User: The target is a bacterial DUF4143 domain-containing protein, and the starting design is a 63-residue minibinder.

Target: MARVKAPSRDKMLDYSVQTELGRDAGISQPQVHRFLNLMEASFQAVRLSAYTVNRTRRLIKSPKLYWSDTGLALFLAGEREPRGAHMENLVLTDLLAWRDQQARRPEVLYWRTASGLEVDFVVETPERLLPIEIKAAARVTVADAKGLEAFLQEYSDLSDGALLIYDGKDVFPLTRRVLATPWWRAI

Starting design: MSEEEELEAAFKALKEAAKELAERADSDDDDDDDGVFSSSTIALIIDIFLYFFLARRKRLRKR

The predicted pose of the binder on its target:
Amino acid sequence: MARVKAPSRDKMLDYSVQTELGRDAGISQPQVHRFLNLMEASFQAVRLSAYTVNRTRRLIKSPKLYWSDTGLALFLAGEREPRGAHMENLVLTDLLAWRDQQARRPEVLYWRTASGLEVDFVVETPERLLPIEIKAAARVTVADAKGLEAFLQEYSDLSDGALLIYDGKDVFPLTRRVLATPWWRAI
Amino acid sequence: MSEEEELEAAFKALKEAAKELAERADSDDDDDDDGVFSSSTIALIIDIFLYFFLARRKRLRKR
């Protein structure tokens, strides 16, 4: 009789993610690790791999965790999740569904430097990278594109434009290389 | 206007903004190292948002 094994959770739950959760919740690291393994095995959490091609910046390489819609509810108090993280989760869900429909399966990754620059999503195809930032705000400024511009500068041979998806109504060029666009799913 | 018409207009606005960015990339006032929003980058953006648009339409038609 074949025994069903849960997949290994060590690579999903690297030290930095587990440390932040344990510190915020006042729970030990082994308890955090067990909790996240159970959540992933029940499909309540989605793991997003890091873009790890090093150039001039030291990169965070651990996976980033996103809760499914029901994982957000299961994680509650409800009040602890910021509204921006919810929007990121909804956009990620659509982006992964798009990815899974492609014949040449692109990847959806994230990018974060040790110094704290971050891009929420990086779409990787064989030919290029498309960095995408999510901002849960009706108005955005050039400062909101800081991570995107750093990414474009670092990987200029693979990327020549970026998206800032926000909670406004207009499509406009926020910078020369960053297009701000509404997220129309909520319409 | 219907929700489908508003959604179609929003997708059309995205395509027009992408066209505007492509025209700025051809401007003489930029350096050659400013190859911004290549046709393949625009095509990728449009493919992603077309998928978002069609998924939204499907939900609207199921209600």

How does the binder sit?

Model: All structures and binding outcomes here are computed, not measured. The binder's first helix lies against the target's Val171, Leu179 and Trp184. Its connecting loop meets Asp160, Arg176 and Arg177, and its second helix covers a largely hydrophobic surface including Leu95, Trp98, Leu130 and Leu163. Throughout, residues numbered up to 63 are the binder's, and higher numbers are the target's.

User: Weaker or stronger: the binder with F37L?

Model: Weaker, by prediction. In the loop, Phe37 rests against the target's Gly161, Arg177, Val178 and Leu179 and shares a backbone hydrogen bond with Asp160. Leucine only grazes Asp160 and Gly161, so it is probably too short to fill the site.

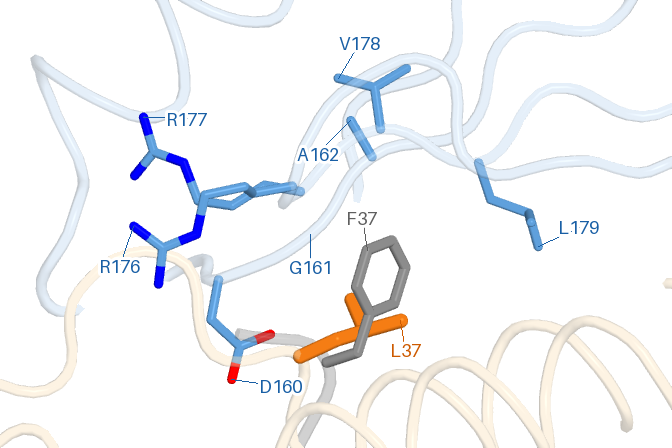
F37L near the target's Asp160, Arg177 and Leu179, with the old side chain gray, the new one orange and target residues blue. Each close-up shows one of several predicted models, with close polar atoms joined by dashes; some don't hold up in repeat predictions, and the text doesn't count them.

User: How does binding shift, if at all, with A17G and I48T together?

Model: It is predicted to shift sharply downward, and no reliable binding arrangement emerges. Ala17 in the first helix touched Val171, and Ile48 in the second nestled against Leu95 and Trp98. Glycine can loosen a helix and threonine brings polarity to a greasy patch, so either could be responsible.

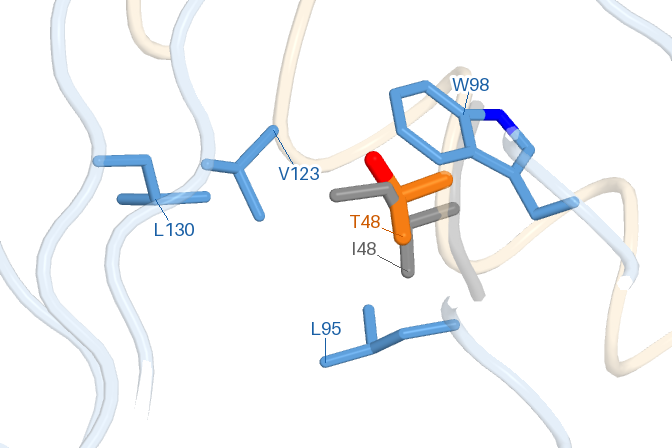
I48T with the target's Leu95, Trp98, Val123 and Leu130.

User: What is the expected outcome of F52K relative to the running best?

Model: Likely comparable. Phe52, on the second helix, lay against Asp94 and Leu95. Lysine forms a salt bridge with Asp94 and leans on Trp183 and Trp184, perhaps offsetting the lost ring and some contacts shed by Ser40 and Phe49. The swap is not kept.

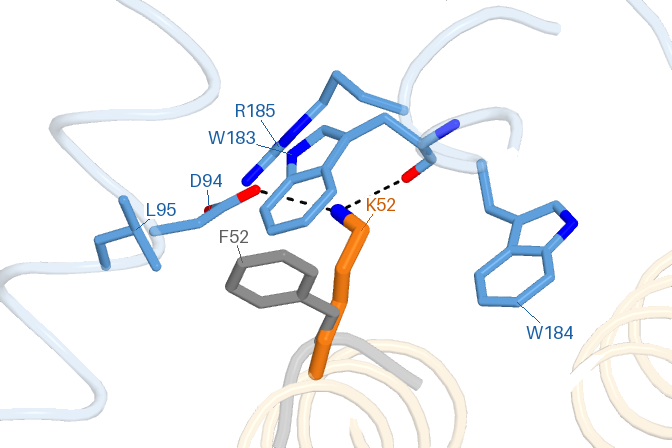
F52K with the target's Asp94, Trp183 and Trp184.

User: Is I48W good or bad news for binding?

Model: Very bad news, in the prediction. Isoleucine fitted against Leu95 and Trp98, whereas with tryptophan the binder cannot be placed reliably. The new side chain is hydrophobic too, so its bulk is the likely problem.

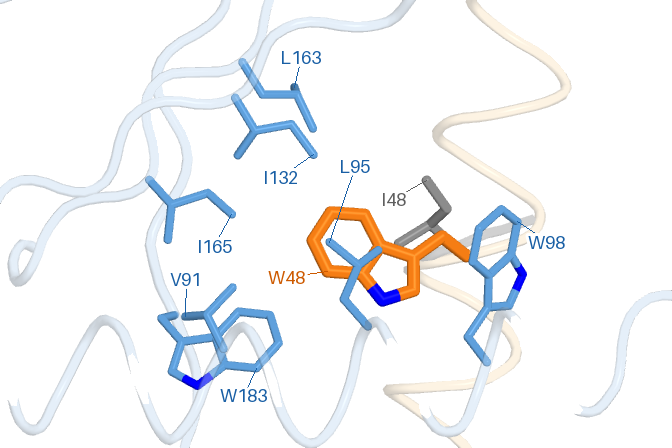
I48W among the target's Leu95, Trp98 and Leu163.

User: Is binding lower or higher after L14R with Y51F?

Model: Lower, as modelled. Leu14 in the first helix sat against Val171 and Trp184, while arginine finds no lasting partner. Phe51 in the second helix keeps tyrosine's contacts with Ala97, Trp98 and Gln101. That casts suspicion on the new charge, though the swaps are not separated.

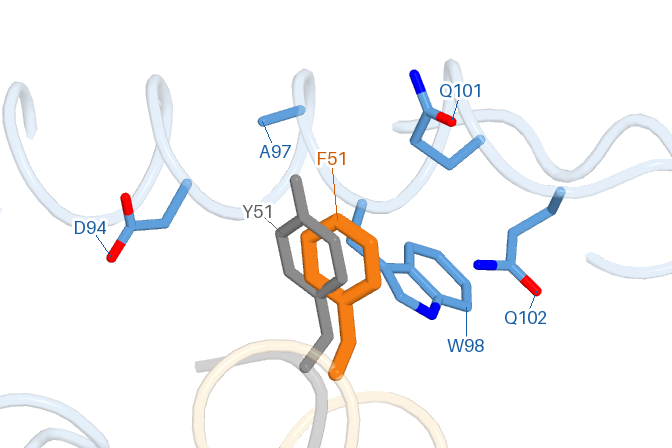
Y51F beside the target's Ala97, Trp98 and Gln101.

User: Judge F37M: does binding drop, climb or hold?

Model: It is expected to drop. Methionine preserves the backbone bond to Asp160 and the contact with Gly161, but loses Arg177, Val178 and Leu179. Together with the leucine round, this suggests the site prefers a broad aromatic ring.

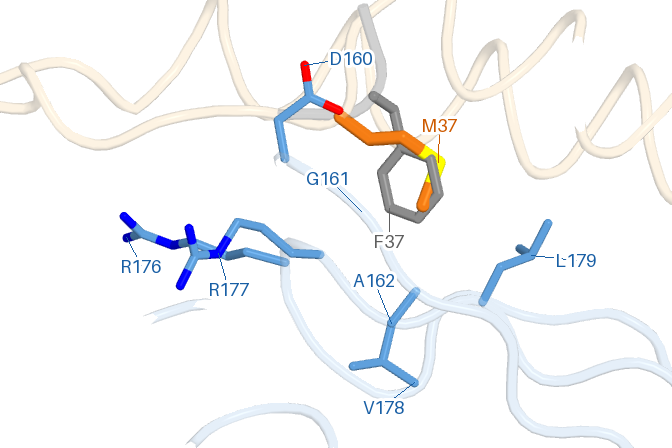
F37M near the target's Asp160, Gly161 and Arg177.

User: Weaker or stronger with L21I?

Model: Weaker, the prediction says. Both side chains touch Pro173 and Leu179 from the first helix, and the binder's Glu20 even gains contact with Pro173. The contacts do not explain the loss.

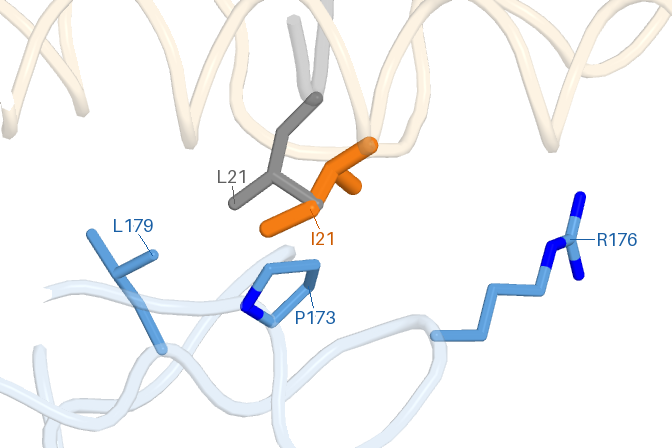
L21I beside the target's Pro173 and Leu179.

User: Does binding shift with L14P and Y51W?

Model: It shifts far downward in the model, leaving no trustworthy complex. Leu14 had touched Val171 and Trp184, and Tyr51 had touched Ala97, Trp98 and Gln101. Proline may break the first helix, or tryptophan may crowd the second helix's site.

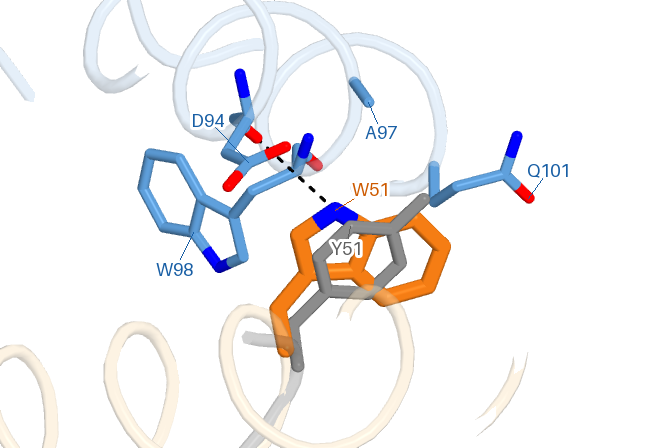
Y51W with the target's Ala97, Trp98 and Gln101.

User: Give the expected outcome of L44F against the running best.

Model: Likely about the same. From the second helix, phenylalanine keeps leucine's contacts with Trp98, Thr125 and Leu130 and adds Val123 and Arg128. However, Thr41 loses its hydrogen bond to Arg128 and Ile48 slips off Leu95, which may cancel the gain. Leucine stays.

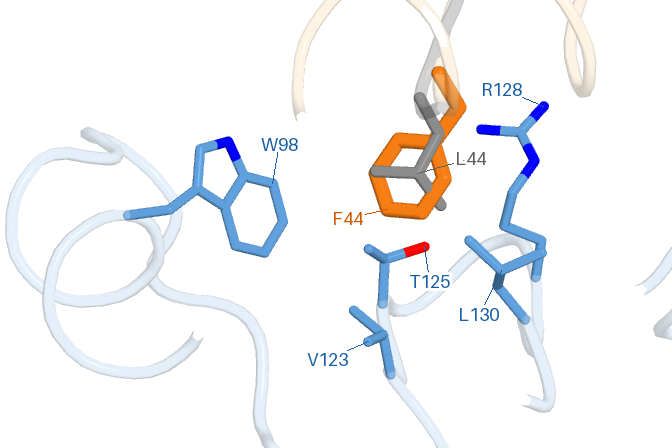
L44F among the target's Trp98, Val123, Thr125 and Leu130.

User: Are S40Q and T41Y together good or bad news?

Model: Very bad news for predicted binding, with no dependable placement. At the start of the second helix, Ser40 and Thr41 both hydrogen-bonded to Arg128, and Thr41 also to Asp160. Larger side chains plausibly disrupt that close polar fit, though neither can be singled out.

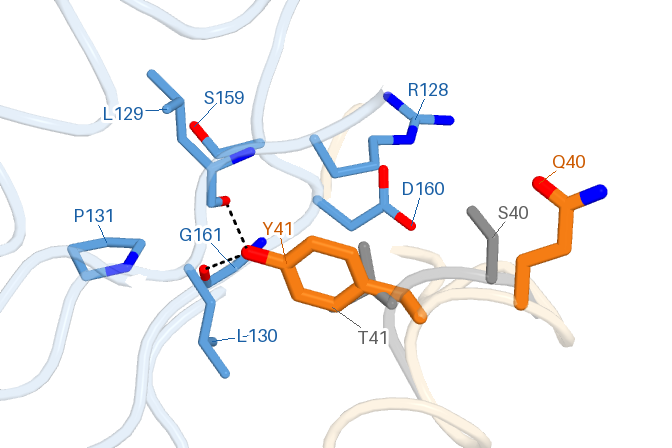
S40Q and T41Y near the target's Arg128 and Asp160.

User: Is binding lower or higher after A10D with D47I?

Model: Much lower, by prediction. In the first helix, Asp10 touches Trp184 as alanine did, but puts a charge beside its ring. In the second, Ile47 cannot make aspartate's hydrogen bond to Trp98 and only brushes it. The loop also loses contacts, and either swap could be the cause.

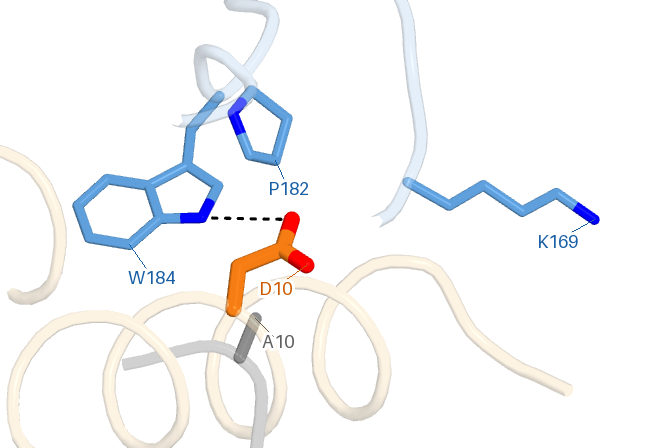
A10D near the target's Lys169, Pro182 and Trp184.

User: Judge A18L with F49M: does binding drop, climb or hold?

Model: It is predicted to climb, and this becomes the running best. Ala18 in the first helix had no lasting contact, while leucine reaches Leu179. In the second, Phe49 touched Leu163, Ile165, Thr181 and Trp184. Methionine keeps only Trp184, but Ile48 gains Val123 and Phe52 gains Val91. The added leucine, a resettled helix or both could account for the gain.

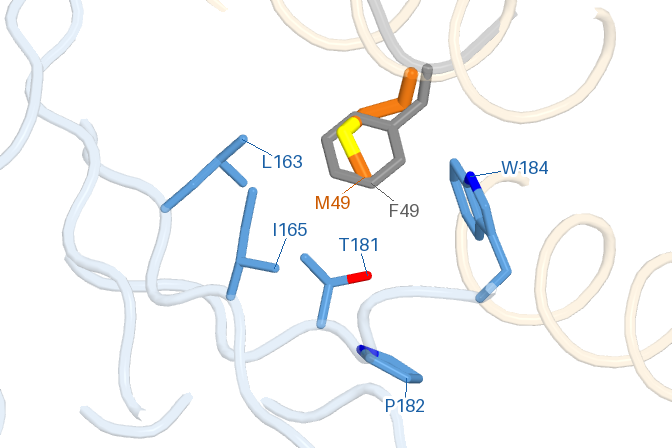
F49M with the target's Leu163, Thr181 and Trp184.

User: Weaker or stronger with F11L and L44A?

Model: Far weaker, as computed. Phe11 in the first helix rested on Trp184, and Leu44 on Trp98, Thr125 and Leu130. Neither smaller replacement holds onto the target, so both helices probably lose hydrophobic support, in unknown shares.

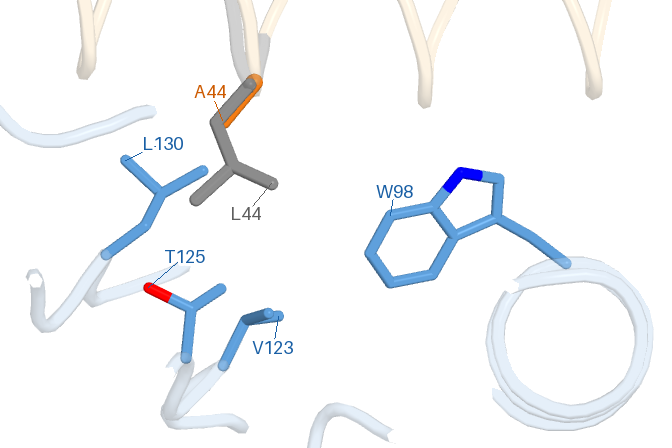
L44A with the target's Trp98, Thr125 and Leu130.

User: How does binding shift, if at all, with E3Q?

Model: It shows no real shift in the prediction. Near the binder's N-terminus, glutamate and glutamine alike only skim Ile187, so the charge seems unimportant. Glu3 stays.

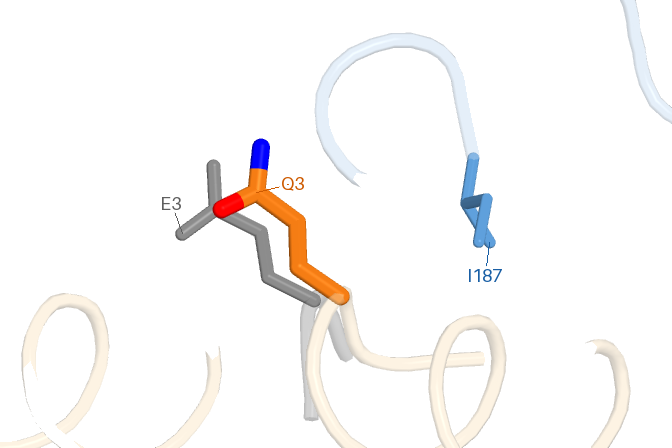
E3Q beside the target's Ile187.

User: What is expected of V36G relative to the running best?

Model: Likely improved, and it is carried forward. Val36 in the loop leaned on Arg177, while glycine makes only faint contact there and with Asp160. Arg56 gains a hydrogen bond to the backbone of Ile187, but Phe37 and Asp47 lose theirs to Asp160 and Trp98. The contacts offer no clear explanation, though glycine may let the loop bend more comfortably.

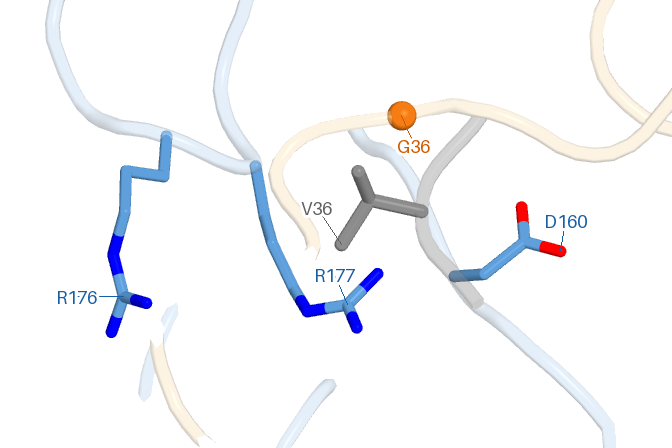
V36G near the target's Asp160, Arg176 and Arg177.

User: Is A10Q good or bad news?

Model: Good news, by prediction, and it is kept. Alanine only touched Trp184. Glutamine retains that contact, adds Pro182, and hydrogen-bonds to Trp184 and the backbone of Lys169. The binder's Glu6 also meets Lys169, although Arg56 loses its bond to Ile187. A long, neutral amide seems well suited to these polar groups.

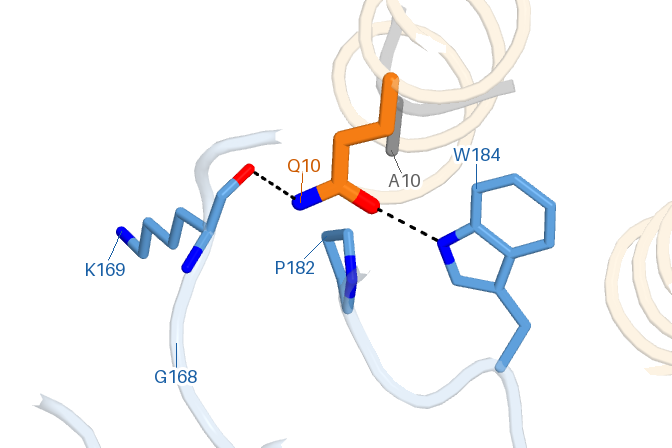
A10Q with the target's Lys169, Pro182 and Trp184.

User: Which design is best overall?

Model: The one carrying A10Q, A18L, V36G and F49M. It is predicted to bind far better than the start, with a confidently modelled interface.

Final design: MSEEEELEAQFKALKEALKELAERADSDDDDDDDGGFSSSTIALIIDIMLYFFLARRKRLRKR

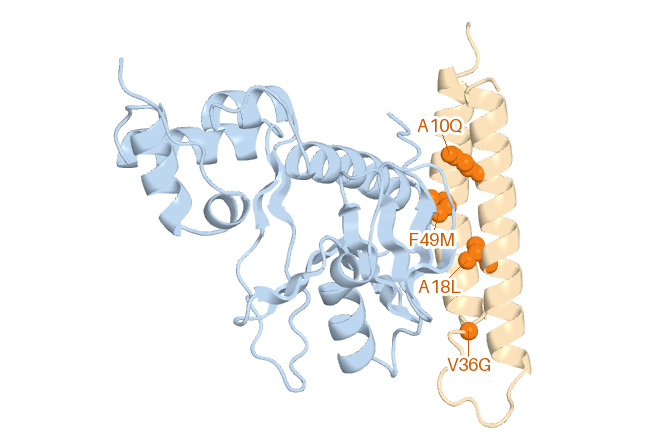
The whole final complex, with the target pale blue, the binder pale orange and the side chains that differ from the start as orange spheres.

User: What does this target want from a binder?

Model: The predictions favor hydrophobic contact from both helices. On the first, Phe11 and Leu14 cover the target's Trp184, Leu18 and Leu21 meet Leu179, and glutamine at 10 adds hydrogen bonds. On the second, they favor isoleucine at 48 and leucine or phenylalanine at 44, with Tyr51 alongside on Trp98. Met49 is favored in company with Leu18, and position 52 accepts phenylalanine or lysine. In the loop, they favor glycine at 36 and phenylalanine at 37, followed by small hydroxyl side chains at 40 and 41 facing Arg128 and Asp160.

They argue against leucine or methionine at 37, tryptophan at 48 and isoleucine at 21. Less certainly, since these swaps come in pairs, they discourage charge or proline at 14, smaller side chains at 11 and 44, threonine at 48, and bulk at 40 and 41.